# A minibinder for Diabrotica MORN repeat-containing protein 3

Target sequence: MPFFNRFDKTKISRTKQMEERTLKDGLRHTVFNTAKDKYVGDWKRNQKTGKGVLLTGDKDLYEGDFVDNYRHGFGVSAYYLPKHNVFALKYRGDWKNGKKEGRGLRVYPEVGFYIGHFKNGKRYGYGQMWYICGSFYDGDWVKDQREGLGLLVREDGNRYEGSW

Starting binder: SLKELAKKALKKALKELGLKVKEEELIKFFSSPPFMGRLSNKIKAGDKELDVYIFYLKKGDEAKLVVYIEVGGRTYVFIFKVEDLEKEN

Predicted starting complex, target first:
Amino acid sequence: MPFFNRFDKTKISRTKQMEERTLKDGLRHTVFNTAKDKYVGDWKRNQKTGKGVLLTGDKDLYEGDFVDNYRHGFGVSAYYLPKHNVFALKYRGDWKNGKKEGRGLRVYPEVGFYIGHFKNGKRYGYGQMWYICGSFYDGDWVKDQREGLGLLVREDGNRYEGSW
Amino acid sequence: SLKELAKKALKKALKELGLKVKEEELIKFFSSPPFMGRLSNKIKAGDKELDVYIFYLKKGDEAKLVVYIEVGGRTYVFIFKVEDLEKEN
Repeated sequence: MPFFNRFDKTKISRTKQMEERTLKDGLRHTVFNTAKDKYVGDWKRNQKTGKGVLLTGDKDLYEGDFVDNYRHGFGVSAYYLPKHNVFALKYRGDWKNGKKEGRGLRVYPEVGFYIGHFKNGKRYGYGQMWYICGSFYDGDWVKDQREGLGLLVREDGNRYEGSW
Repeated sequence: SLKELAKKALKKALKELGLKVKEEELIKFFSSPPFMGRLSNKIKAGDKELDVYIFYLKKGDEAKLVVYIEVGGRTYVFIFKVEDLEKEN
């Protein structure tokens, strides 16, 4: 079942302006279309809130929590692979004010994937990185760079422990 | 197809974990167009419930499928070379 089939617009006719304003602050299942974006989810004061699914014009798909139009709380993002006609995982985890935060899994399609902590959208604190070449890093991160104590295991099994 | 390779990868991961999944559950998981790694990627294996995410890495000729499974509060990660999956036909 595609996410977009769940975006089917359902409109209930309303006769009062106040009732329509109240519904904008409540749960909504109606697809809201901007120029190229589609959103299905909760609204409050004309801002995305609560649970929602957003497909941007650039074929970036997000499903999760929103606060004041920002991704916030738990959510999953994915990007479109046109050659295979599928969406592929980009990030699964915590968000704060539109940025990756807390614990998460992040895919770097040409590099590898990371499981660990994020701060302000960047890898931070403890995390593990599996590289596409077969190497594996287990250690500390600061602003997307390996730093502090960490263990690197190369694809041939050789190990290096040290400061980064 | 990438979907068929992803299904093969998931089956191999489930076998390694000793988990039995009915074909109908796999069909539902791979229904078109699901995105790999959406929030509600539940699969039933007997009385257990799995959270399954599958994603793709590619650089040049090097391609891999990763199967991420959460069950019983534990996380399991399986990494498969796409060329190895293709050769098993």

The site on this MORN protein is a largely hydrophobic surface of strands and adjoining loops. The binder covers it with its own strands, a loop and part of its first helix. All structures and outcomes here are computed, not measured.

Each trial makes substitutions in the parent sequence, the best binder so far, which stays unchanged unless a variant beats it.

## The binder's second strand and neighbouring loop

Problem: Binder Leu57 rests against target Pro109, Gly112 and Ile132, while Glu62 grazes Ile132 and Cys133. Do Leu57→Arg and Glu62→Ala affect binding?

Solution: They seem to: predicted binding weakens sharply, and no reliable pose emerges. A charge in leucine's nonpolar niche is the likelier cause.

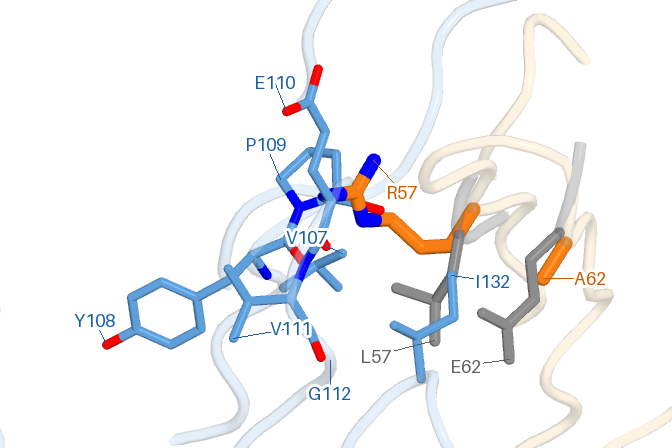
Leu57→Arg and Glu62→Ala on the parent's pose near target Pro109 and Ile132, with old side chains gray, new ones orange and target residues blue. In every panel, a dashed line is a polar contact in that particular model; a bond that most other predictions lack is treated as absent in the text.

Problem: In the binder's loop, Met36 skims target Phe87 and Leu89, and Gly37 has no lasting partner. Could Met36→Phe with Gly37→Ala weaken the interaction?

Solution: Unlikely; it is predicted to stay similar. In a shifted pose, Phe36 meets target Ala88 and Ala37 meets Leu89, without evident benefit.

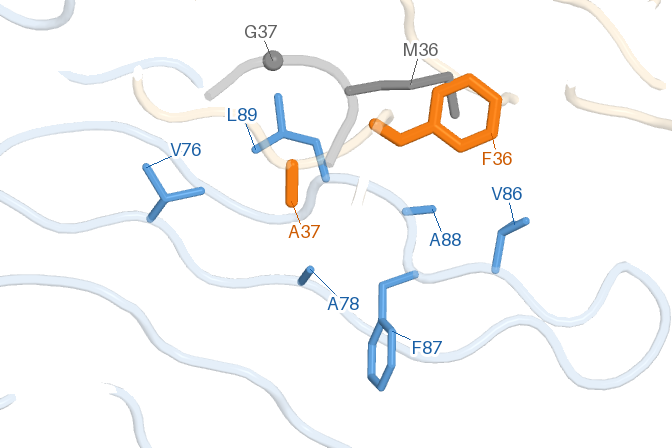
Met36→Phe and Gly37→Ala near target Phe87, Ala88 and Leu89.

Problem: Binder Phe55 sits on target Leu89, Leu105, Val107 and Phe113, while Ser32 makes no regular contact. Would Ser32→Thr with Phe55→Leu be a gain or a loss?

Solution: A predicted gain, and both substitutions enter the parent sequence. Leu55 keeps the same partners and Thr32 stays unengaged. Leucine may fit this hydrophobic patch more comfortably, though its effect is not isolated.

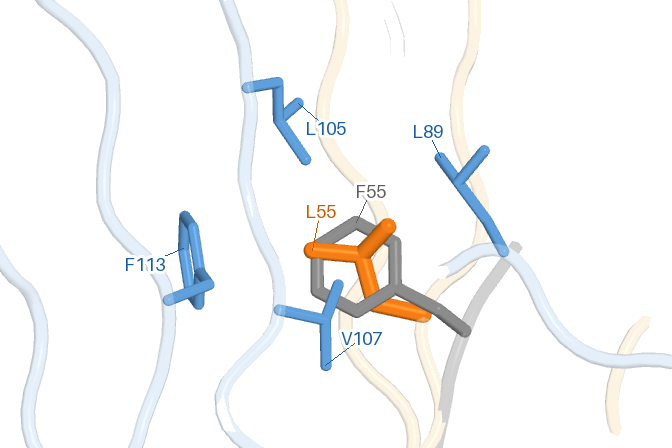
Phe55→Leu among target Leu89, Leu105, Val107 and Phe113.

Problem: Binder Phe35 now just brushes target Phe87, and Leu57 retains Pro109, Gly112 and Ile132. Do Phe35→Leu and Leu57→Phe change binding?

Solution: Apparently: modelled binding is much weaker. Leu35 reaches target Phe7 and Leu61, and Phe57 trades Pro109 for Phe113. The binder shifts, gaining salt bridges to target Arg92 but losing contacts with His84 and Leu81. The larger ring may displace the strand.

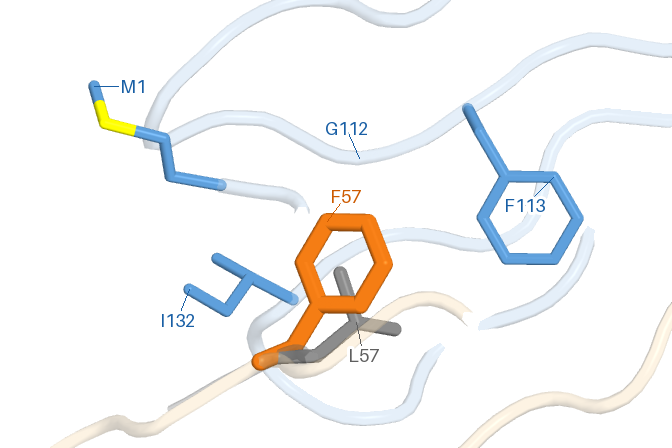
Leu57→Phe near target Gly112, Phe113 and Ile132.

Problem: Leu2, in the binder's helix, leans on target His84, and Leu55 occupies the hydrophobic patch. Could Leu2→Ser with Leu55→Gln weaken the interaction?

Solution: Yes, the predicted loss is large, with no dependable pose. Both side chains turn polar, and burying glutamine's amide without hydrogen-bond partners is probably costly.

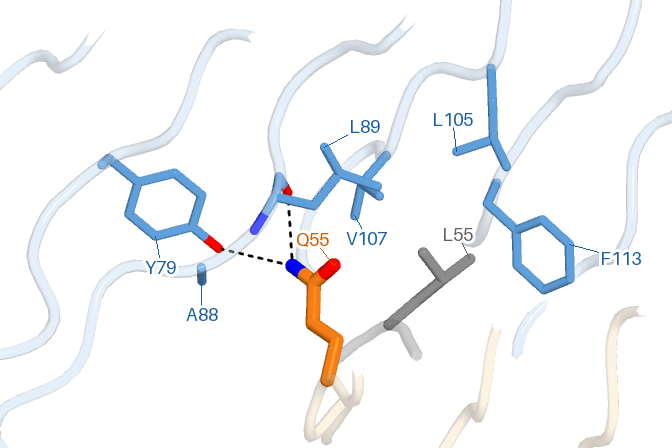
Leu55→Gln near target Leu89, Leu105, Val107 and Phe113.

## The surfaces around target Phe87 and Phe113

Problem: Binder Phe35 grazes target Phe87, while Val77, on the fourth strand, contacts Phe113 and Trp130. Would Phe35→Met with Val77→Thr be a gain or a loss?

Solution: Neither, by prediction. The pose moves, Met35 brushes target Leu61 and Glu63, and Thr77 keeps only Phe113. Threonine's valine-like shape may soften the change.

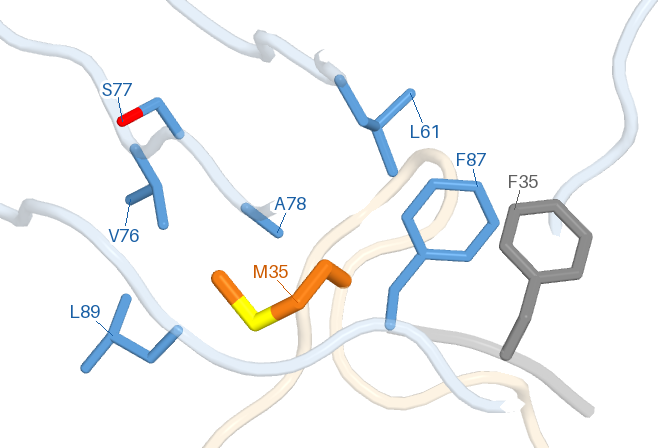
Phe35→Met near target Leu61, Val76 and Phe87.

Problem: Binder Met36 now lies against target Ala78, Phe87 and Ala88, and Leu57 beside Pro109. Do Met36→Arg and Leu57→Met affect binding?

Solution: They don't appear to: computed binding is similar. Arg36 skims target Glu63, Met57 exchanges Pro109 for Phe113, and the shifted binder reaches Pro2 and Phe3. These additions may offset the lost packing.

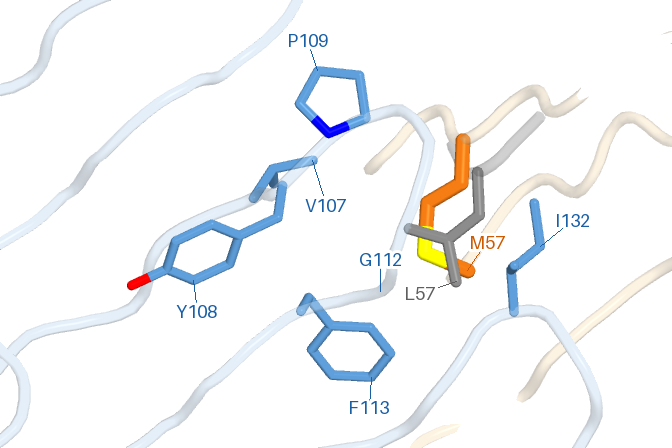
Leu57→Met near target Pro109, Phe113 and Ile132.

Problem: Binder Pro34 has no consistent partner, and Gly37 lightly touches target Val76. Could Pro34→Ala with Gly37→Ala weaken the interaction?

Solution: Unlikely; it is predicted to strengthen, and both substitutions carry forward. Ala34 settles on target Phe87, while Ala37 grazes Val76, Ala78 and Leu89. Binder Pro33 gains a backbone-to-backbone hydrogen bond with Phe87, and binder Asn41 bonds to target Arg92. Removing proline may let the loop seat better. Ala37 brings no gain alongside Phe36 earlier, but could contribute here.

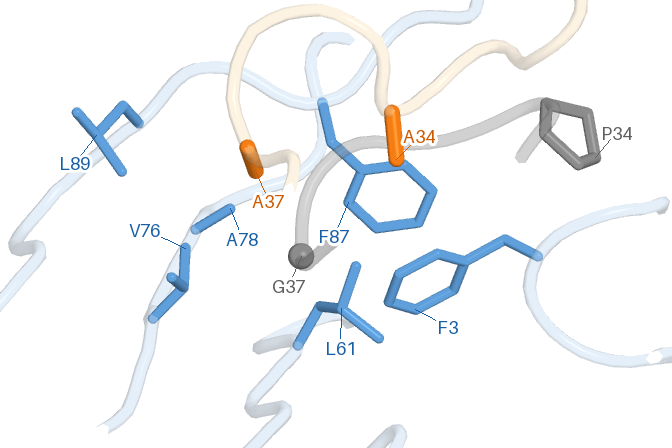
Pro34→Ala and Gly37→Ala near target Val76, Phe87 and Leu89.

Problem: Binder Ala37 only grazes target Val76, Ala78 and Leu89, and Leu57 holds its niche by Pro109. Would Ala37→Val with Leu57→Phe be a gain or a loss?

Solution: A large predicted loss. Both side chains touch more of the target, Val37 adding Phe87 and Ala88, and Phe57 adding Val107, Tyr108 and Phe113. Yet binder Ala34 loses Phe87, Leu39 loses Phe74, and Asn41 loses its bond to Arg92. The extra bulk plausibly unseats the loop.

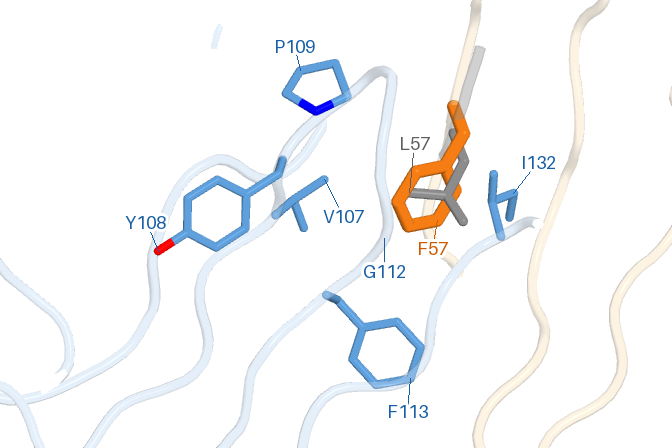
Leu57→Phe near target Val107, Tyr108 and Phe113.

## The rim and the central hydrophobic patch

Problem: Binder Leu2 contacts target His84, and Tyr56 contacts Leu81. Do Leu2→Arg and Tyr56→Arg alter binding?

Solution: They seem to: predicted binding falls steeply. Arg2 hydrogen-bonds to His84, but Arg56 finds no stable partner. The shifted binder gains a salt bridge to target Arg92 while its loop loses contacts with Val86 and Phe87. Polar bonds apparently cannot repay the lost packing.

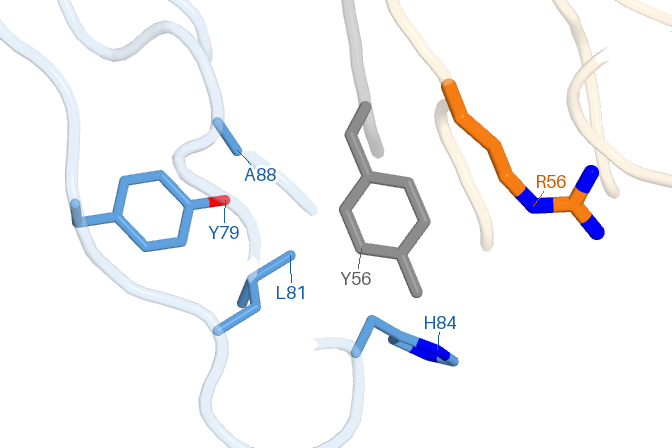
Tyr56→Arg near target Leu81 and His84.

Problem: Tyr68, on the binder's third strand, lies on target Phe113 and Ile115, while loop residue Ser40 is unengaged. Could Ser40→Asp with Tyr68→Ile weaken the interaction?

Solution: Unlikely; stronger binding is expected, and both join the parent sequence. Ile68 keeps only Phe113, and Asp40 remains unengaged. Binder Lys59 gains target Ile132, while Tyr53 loses its hydrogen bond to Arg92. These contacts do not readily explain the improvement.

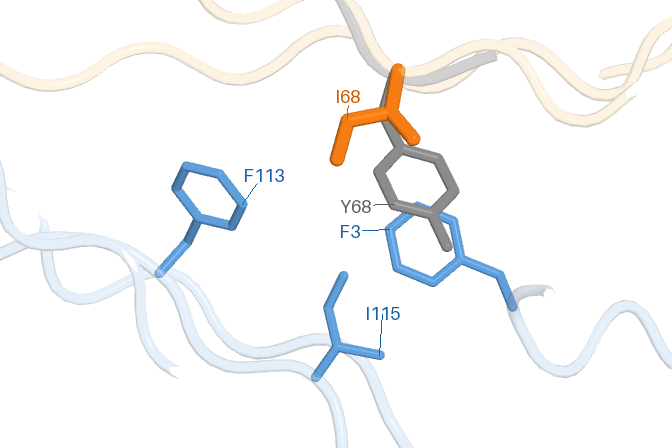
Tyr68→Ile near target Phe113 and Ile115.

Problem: Binder Leu39 touches target Glu63 and Phe74, and its backbone bonds to Arg92. Binder Leu55 fills the hydrophobic patch. Would Leu39→Phe with Leu55→Arg be a gain or a loss?

Solution: A heavy predicted loss, leaving no trustworthy pose. Burying arginine's charge among nonpolar side chains is the likeliest difficulty.

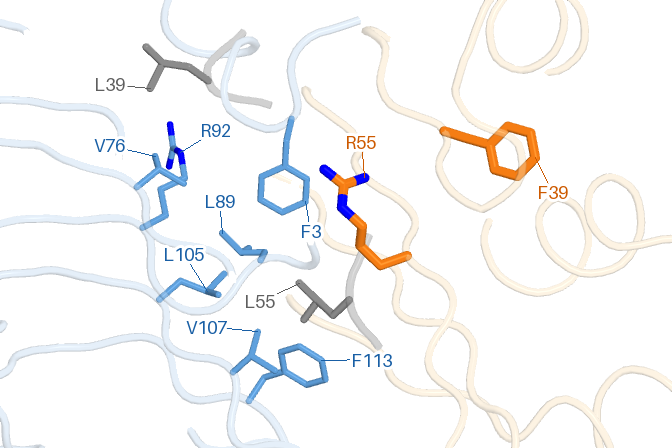
Leu55→Arg and Leu39→Phe near target Leu89, Arg92 and Phe113.

Problem: Binder Leu2 still rests on target His84, and Leu57 on Pro109, Gly112 and Ile132. Do Leu2→Thr and Leu57→Phe affect binding?

Solution: It seems so: modelled binding weakens. Thr2 keeps His84 and adds a hydrogen bond to it. Phe57 gains target Val107 and Phe113 but leaves Pro109, whose backbone bond to binder Lys58 disappears. Again, the ring may be too bulky.

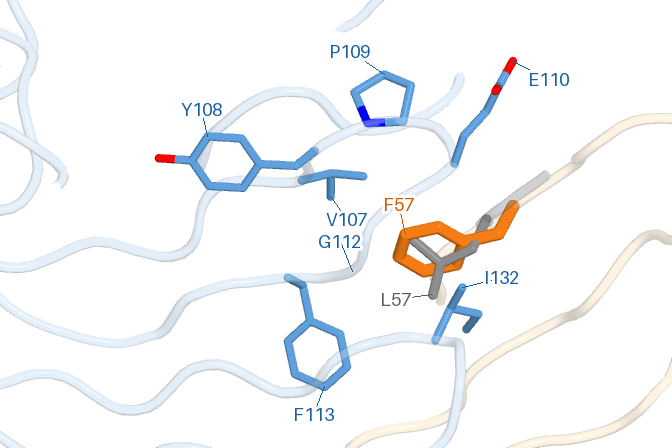
Leu57→Phe near target Val107, Pro109 and Phe113.

Problem: Binder Leu55 contacts target Leu89, Leu105, Val107 and Phe113, while Glu70 has no settled partner. Could Leu55→Trp with Glu70→Phe weaken the interaction?

Solution: Yes, and greatly, according to the prediction. Trp55 keeps those partners and Phe70 reaches target Pro2, but binder Met36 loses Ala88, Tyr53 loses Leu105, and Leu57 loses Pro109. Tryptophan probably wedges its neighbours away.

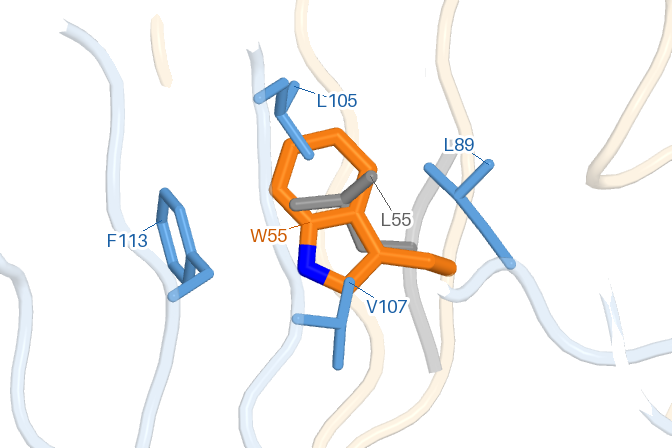
Leu55→Trp among target Leu89, Leu105, Val107 and Phe113.

Problem: Binder Leu39 lies against target Glu63 and Phe74, and Leu57 against Pro109, Gly112 and Ile132. Would Leu39→Tyr with Leu57→Val be a gain or a loss?

Solution: Neither is predicted. Tyr39 adds target Gly64, while Val57 and binder Lys58 both lose their hold on Pro109. Losing that contact therefore need not be harmful, though gains elsewhere may compensate.

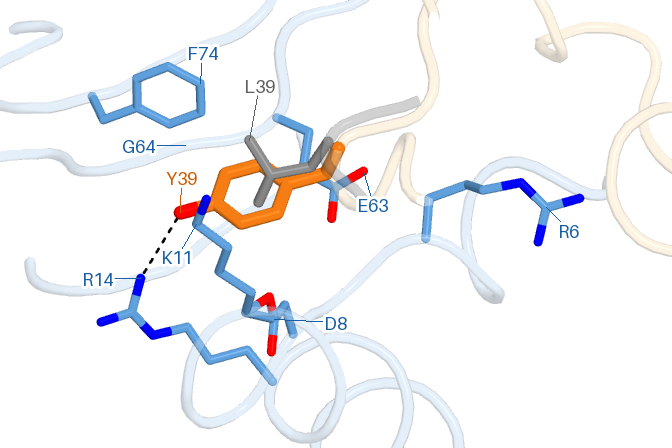
Leu39→Tyr near target Glu63, Gly64 and Phe74.

## The whole interface

The best design carries Ser32→Thr, Pro34→Ala, Gly37→Ala, Ser40→Asp, Phe55→Leu and Tyr68→Ile. Its interface is confidently modelled, and its predicted binding is far better than the starting binder's.

Final sequence: SLKELAKKALKKALKELGLKVKEEELIKFFSTPAFMARLDNKIKAGDKELDVYILYLKKGDEAKLVVIIEVGGRTYVFIFKVEDLEKEN

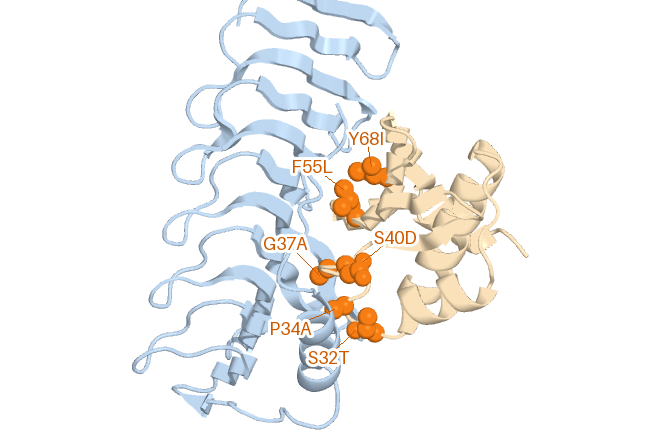
The final complex, with the target pale blue, the binder pale orange and substituted side chains as orange spheres.

What does this target want? Because substitutions come in pairs, each preference is an inference. The predictions favor leucine at binder position 55, against target Leu89, Leu105, Val107 and Phe113, over aromatic, polar or charged alternatives. At binder position 57 they favor a nonaromatic hydrophobic residue: leucine, with methionine or valine tolerated.

In the binder's loop, they favor alanines at 34 and 37, with hydrogen bonds to target Phe87 and Arg92. Farther out, they favor keeping binder Leu2 on His84, Tyr56 on Leu81 and Ile68 on Phe113. They disfavor charge at 55 or 57, and bulk that adds contacts of its own while dislodging its neighbours.